Side-chain changes in a minibinder against an Inovirus Gp2 family protein

A surface that mixes charged and aromatic side chains poses a double problem: a binder must cover the greasy rings while leaving nearby charges either paired or in water. The site on this target, a bacterial Inovirus Gp2 family protein, was such a surface, with arginines, lysines and aspartates among tryptophans and histidines.

The target sequence: MQEHSYNENYQNIFVDVINLAVAEFPRTLALRVDLRFPVNYEYSDSSREITRFIESLKAKLKVDCLKKNKRWGRRWRNRLRYVWVREMGNCNLRKHYHALLLFNKDLYHCAGIFDSDDSLAALIQQAWCGVLGLSPALYRSLVNFPIKGAFHLNINREDYERQLTELLERMNYLAKDYTKCYGDGYRSIGRSRE

The starting minibinder, 90 residues long: GLTVAQRFWRALEALADRHDFDSDDRPFRPGRPNPNEFFDWLFNKLGSFDGTAEELEEILKEYFRRRGVDPDNPDNEFVRRVLEAVRELQ

The predicted pose of the binder on its target:
Amino acid sequence: MQEHSYNENYQNIFVDVINLAVAEFPRTLALRVDLRFPVNYEYSDSSREITRFIESLKAKLKVDCLKKNKRWGRRWRNRLRYVWVREMGNCNLRKHYHALLLFNKDLYHCAGIFDSDDSLAALIQQAWCGVLGLSPALYRSLVNFPIKGAFHLNINREDYERQLTELLERMNYLAKDYTKCYGDGYRSIGRSRE
Amino acid sequence: GLTVAQRFWRALEALADRHDFDSDDRPFRPGRPNPNEFFDWLFNKLGSFDGTAEELEEILKEYFRRRGVDPDNPDNEFVRRVLEAVRELQ
């Protein structure tokens, strides 16, 4: 297993997704999110749950954006972009996902209050718990928002290269090989294509 | 016409664009509110607000007081400009 080629391929994916996001939304919020399964939960070997999470979150964001546009008399757009990496836990040897989620910062400024039904964090928690068939009221902690996990990108600012470098360094730590399975026939990374 | 909430939010968008305040994500400390947390709180607050600009100013002052800012003599440029913006609506 070659660590160098693995990191370069993942880094190219991270750069591509981020570049697409800031090209459409010059002010982009990027959130690191960790997605876990409950102890003894029977998850699939495939990427089914993370794929359904992305589709559920897209649907929730579409409704939220339409509601905000109606209330504010505005025509904001949002397009969820993402990259996720599958990892096996060091302690429990169970699957979990590290994701980067990217949003139009004109509409989404931070993860927000975890207890509110309207916050971005709540939408993410509802999407993950919903896919697992679990109540967010009891299981919201399956979604972890890491410390210093929010990145505020503005392609039009002088320090954009520093912002991008900090984000890429954070993502590269997540792409290290030591807890991943290659060649098992299942995806270890997924990304938005638009 | 635009509501007070809509007019204020547009003023803040212009302010953020000119000064790039919402790129600062340093943690809250007394006297230094986090602009992204403020914008998120305010966006949700204004979603149900139908009051006057004077009422909005008092809400903003209380928000900043609770975060260690004297709204009558703020040392923080972000806070100072936010309060100026709401006063200009009156």

All structures and binding changes here came from computational modelling of the interface, with nothing measured. Each trial altered the parent sequence, meaning the best design up to that point.

Trial 1 combined E13D, R18S and F39A, and was predicted to give a poorer binder than the starting design. In the binder's first helix, Glu13 had formed a salt bridge with target Arg74 and Arg18 had grazed target Arg157, while Phe39 in the second helix had rested against target His109. Shorter side chains may have fallen out of reach, but the variant could not be placed reliably, and no single change could be blamed.

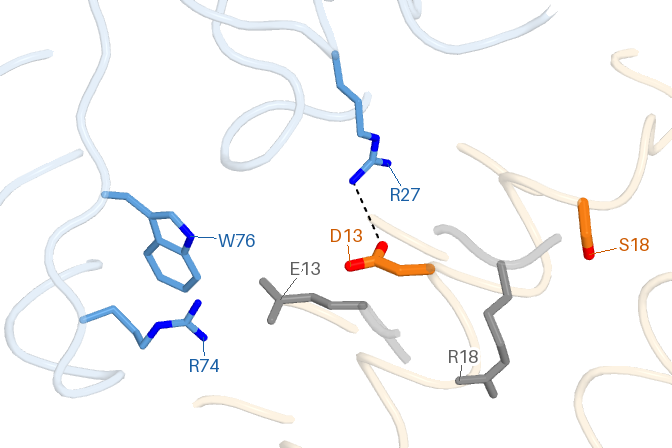
E13D and R18S near target Arg27, Arg74 and Trp76, with old side chains gray, new ones orange and target residues blue. Here and below, any dashes link polar atoms that lie close in one sampled model; the text goes by what most predictions agree on, which may be fewer bonds.

For trial 2, with S23N, F43D and S48D, predicted binding was sharply down. The binder's loop serines had made only glancing contacts, whereas Phe43 in its second helix had nestled against target Lys68, Trp72, Trp76 and His109. Burying a carboxylate there would be costly, which makes F43D a plausible cause, although the changes came together and yielded no dependable structure.

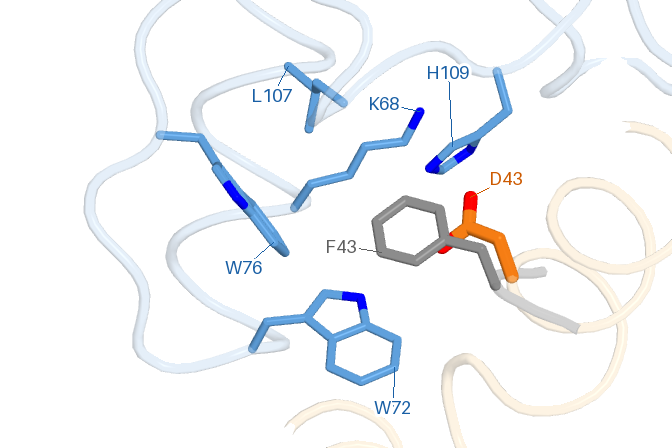
F43D among target Lys68, Trp72, Trp76, Leu107 and His109, with the variant laid onto the earlier design's pose.

In trial 3, computed binding strength for the Q6E, R18E and N36E variant was far lower than for the parent sequence. Binder Gln6, in the first helix, had hydrogen-bonded to the backbone of target Trp72, and binder Asn36, in the second, to target Lys105 and His152. Glutamate cannot donate hydrogen bonds as those amides can, and R18E reversed a charge at the interface's edge. With the binding geometry uncertain, these effects could not be separated.

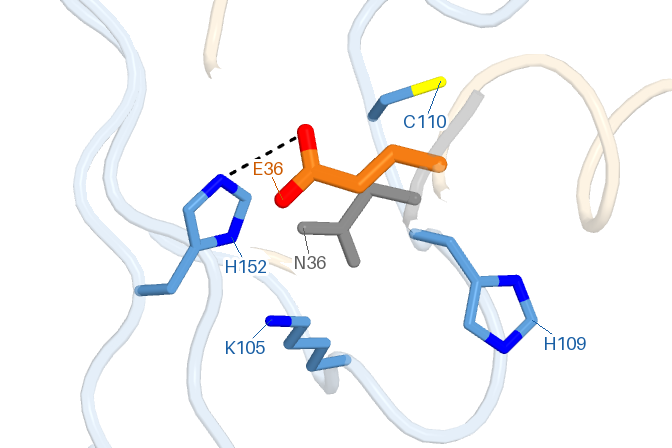
N36E near target Lys105, His109, Cys110 and His152.

Following A16M in trial 4, modelled binding was greatly enhanced. Ala16, in the binder's first helix, had scarcely reached target Arg157, whereas Met16 made a backbone hydrogen bond to it. Binder Ala5 and Trp9 gained packing against target Trp72 and Trp76 respectively, and binder Ser23 gained a hydrogen bond to target Asp159. Such scattered gains suggest that the larger side chain helped the whole binder settle. A16M was carried forward.

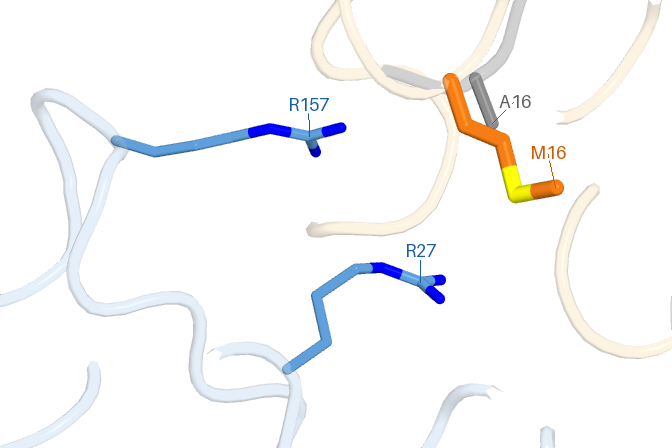
A16M near target Arg27 and Arg157.

The prediction for trial 5 was that E13Y, D20W and N36H would make binding much weaker. Binder Glu13 and the loop residue Asp20 had formed salt bridges with target Arg74 and Arg157 respectively. Aromatic rings removed both charges, while histidine replaced the amide bonded to target Lys105 and His152. Lost pairing or added bulk could have been responsible, but no trustworthy arrangement emerged.

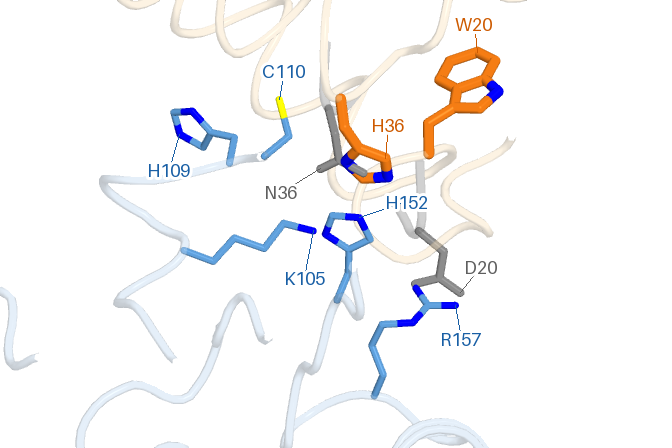
N36H and D20W with target Lys105, His109, Cys110, His152 and Arg157.

Trial 6 made D20I alone, giving what was expected to be a far poorer binder than the parent sequence. Isoleucine could not keep the salt bridge to target Arg157, and its branched, greasy side chain may have suited this polar loop badly. Its own contacts remained unresolved.

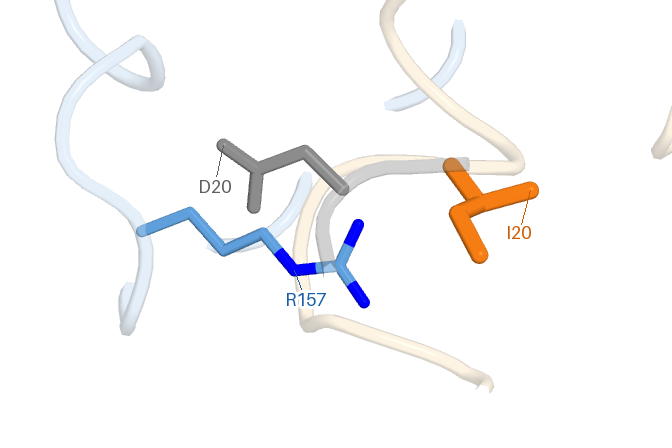
D20I beside target Arg157, with the variant laid onto the earlier design's pose.

For S48D in trial 7, predicted binding was up. Binder Ser48 had only brushed target Arg71, but Asp48 lay against it and formed a salt bridge, probably the source of the gain. Binder Gln6 also acquired a hydrogen bond to that arginine's backbone, while binder Asp25 lost one to target His152. S48D joined A16M in the parent sequence. Its companions in trial 2 had evidently masked a useful change.

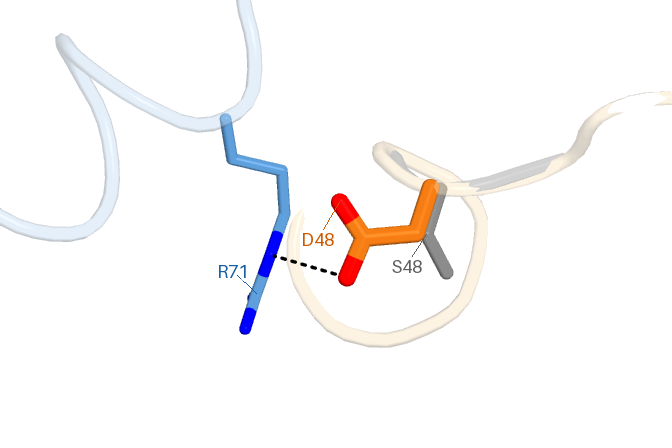
S48D beside target Arg71.

In trial 8, the D20Q variant had lower computed binding strength than the parent sequence. By now binder Asp20 made only marginal contact with target Arg157. Gln20 packed against that arginine, and binder Asp25 regained its bond to target His152, so the contacts did not explain the decline. Together with D20I, the result suggested that negative charge mattered here even without a steady salt bridge.

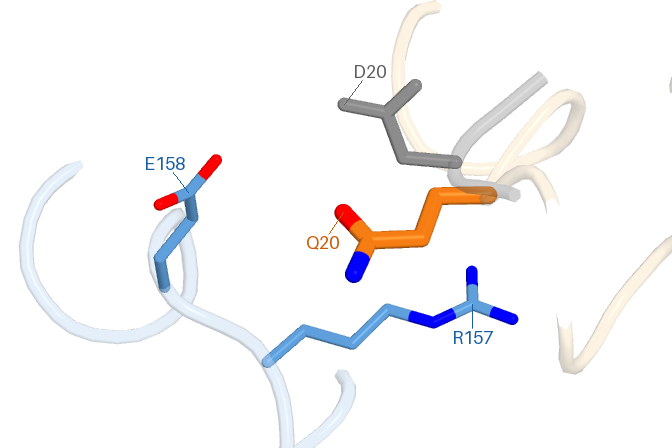
D20Q near target Arg157 and Glu158.

After E13R in trial 9, modelled binding was greatly reduced. The salt bridge to target Arg74 disappeared, and although binder Arg13 paired with target Asp106, it also pressed against the positively charged target Arg27. Binder Asp17 lost its backbone hydrogen bond to target Arg157 as well. The new pairing apparently could not repay the repulsion and the lost bonds.

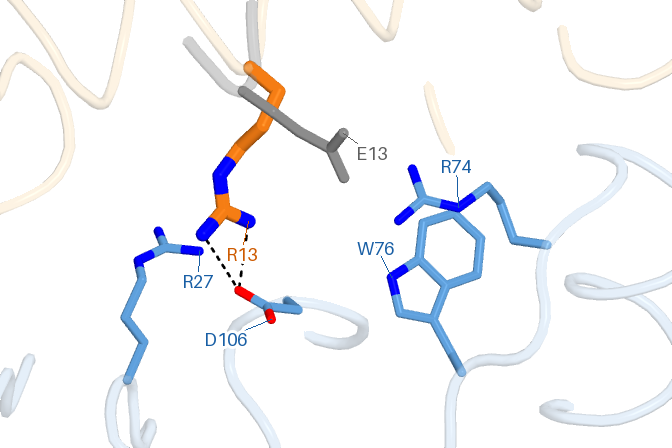
E13R among target Arg27, Arg74, Trp76 and Asp106.

On the prediction for trial 10, F43Y would make binding much weaker. Binder Tyr43 kept the phenylalanine's packing against target Lys68, Trp72, Trp76, Leu107 and His109, and its backbone hydrogen bond to Trp72. Elsewhere, contacts were gained with target Gly73, Lys105 and His109 and lost with Arg157 and Arg71. This exchange did not readily explain so large a drop, but the added hydroxyl may have been crowded or cut off from water.

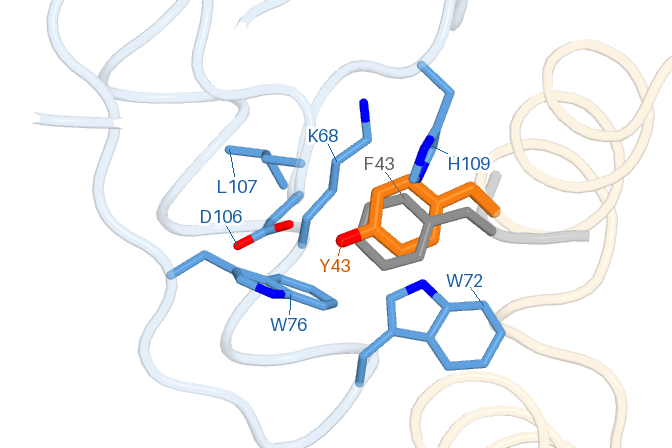
F43Y among target Lys68, Trp72, Trp76, Asp106, Leu107 and His109.

Trial 11 introduced H19D, predicted to give a poorer binder than the parent sequence. His19, in a binder loop, had made a backbone hydrogen bond to target Arg157, which Asp19 hardly contacted. Binder Ser23 lost a backbone bond to target Gln163, though binder Met16 gained packing against target Arg27. The loop may have shifted, and adding an acid near an arginine did not guarantee a salt bridge.

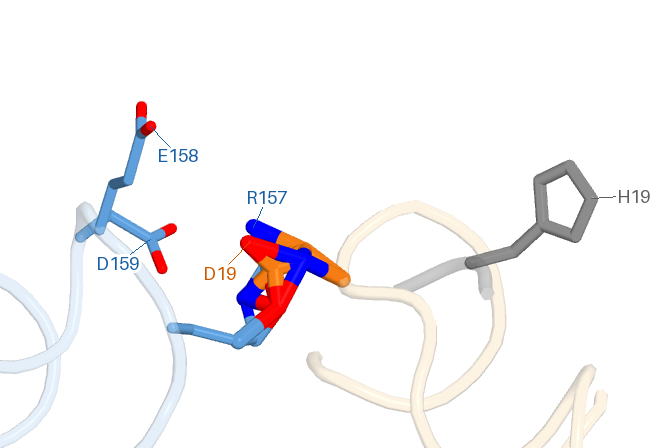
H19D near target Arg157, Glu158 and Asp159, with the old binder laid onto the new pose.

For F28P, L42V and F43L in trial 12, predicted binding was up. Binder loop position 28 had no lasting target contact before or after. In the binder's second helix, Val42 packed against target Trp72, which Leu42 had only skimmed. Binder Leu43 retained contact with target Trp72, Trp76 and Leu107 but gave up Lys68 and His109. Binder Asn36 moved from target His152 to His109, and binder Asp22 and Glu37 gained contacts with target Lys105 and Cys110 respectively. Smaller nonpolar side chains may have let the helix reseat, though no change could be credited alone. All three entered the parent sequence.

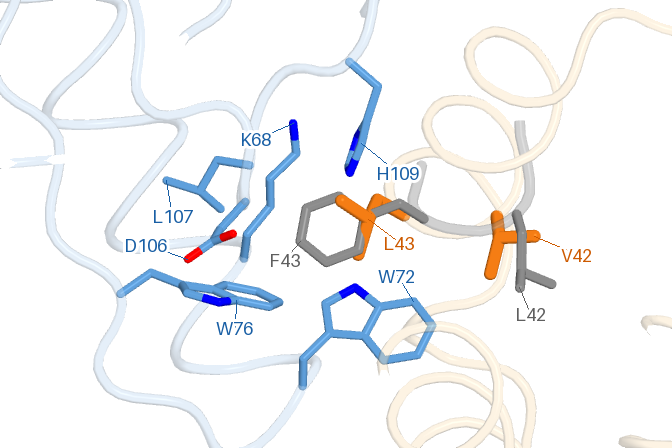
F43L and L42V with target Lys68, Trp72, Trp76, Asp106, Leu107 and His109.

In trial 13, computed binding strength for N36E was lower than for the parent sequence. Locally, binder Glu36 turned the asparagine's hydrogen bond with target Lys105 into a salt bridge and added a hydrogen bond to target His109. However, binder Met16 and His19 lost their backbone bonds to target Arg157, and binder Asp40 lost its bond to the target His109 backbone. Those losses may have outweighed the local gain.

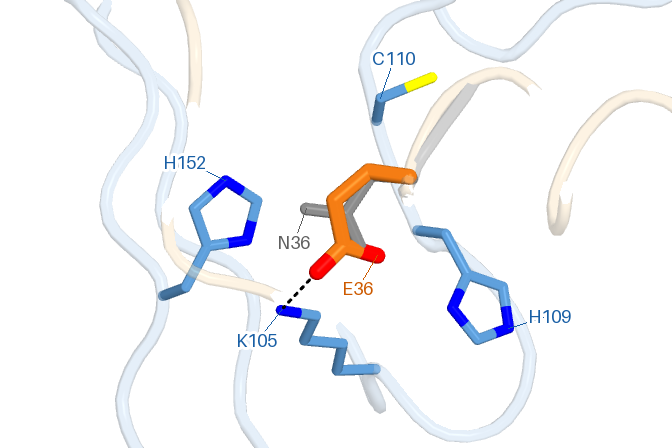
N36E with target Lys105, His109, Cys110 and His152.

Following A14R in trial 14, modelled binding was essentially unaltered. Neither alanine nor arginine at this position in the binder's first helix touched the target consistently, which probably explains the indifference. The change was not kept.

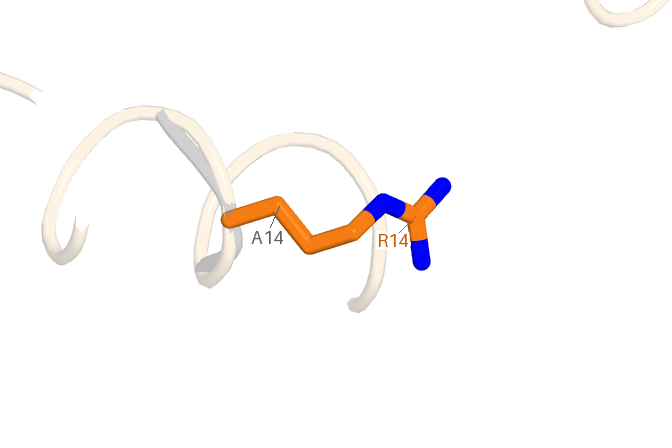
A14R, with no target residue close enough to be drawn.

The prediction for trial 15 was that D25N, N36R and N44G would make binding weaker. Binder loop position 25 stayed peripheral. Binder Arg36 hydrogen-bonded to target His152 but brought positive charge close to target Lys105, while Gly44 in the binder's second helix gave up a hydrogen bond to target Lys68 and packing against target Asp118. The backbone bonds from binder Met16 and His19 to target Arg157 also vanished. Repulsion, lost contacts and a more flexible helix could each have contributed.

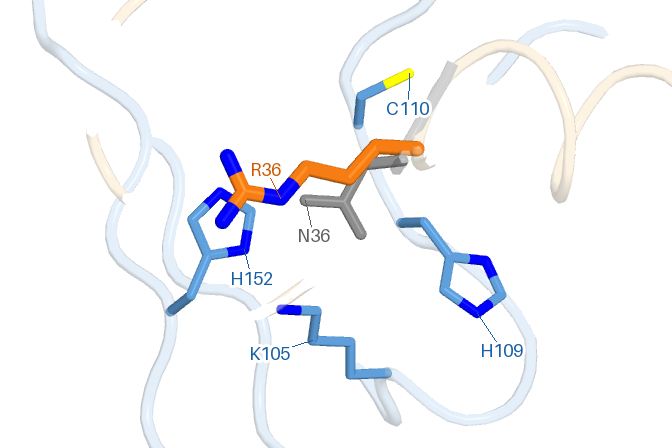
N36R with target Lys105, His109, Cys110 and His152.

The best design overall came from trial 12 and carried A16M, F28P, L42V, F43L and S48D. It was predicted to bind far better than the start, with a confidently modelled interface.

Its sequence: GLTVAQRFWRALEALMDRHDFDSDDRPPRPGRPNPNEFFDWVLNKLGDFDGTAEELEEILKEYFRRRGVDPDNPDNEFVRRVLEAVRELQ

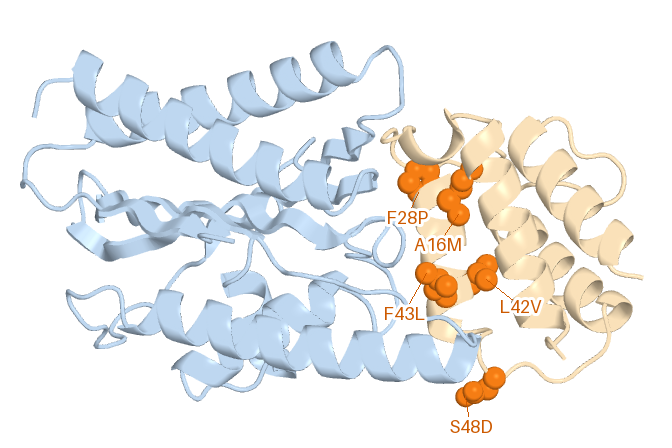
The whole final complex, with the target pale blue, the binder pale orange and side chains that differ from the start as orange spheres.

The predictions favored a binder that covered target Trp72, Trp76 and His109 with largely nonpolar side chains, here Ala5, Trp9, Phe39, Val42 and Leu43. Position 43 accommodated phenylalanine or leucine, whereas tyrosine fared badly, as did a variant containing aspartate. Around this patch, the predictions favored binder acids facing target arginines: Glu13 for Arg74, Asp48 for Arg71, and Asp20 near Arg157, with the unvaried Asp22 bridging Arg27 and Arg157. They also preferred methionine at binder position 16, histidine at 19 and a neutral asparagine at 36. The changes to avoid were reversing the charge at 13, removing it at 20, adding one at 36, or disturbing the backbone hydrogen bonds to target Arg157.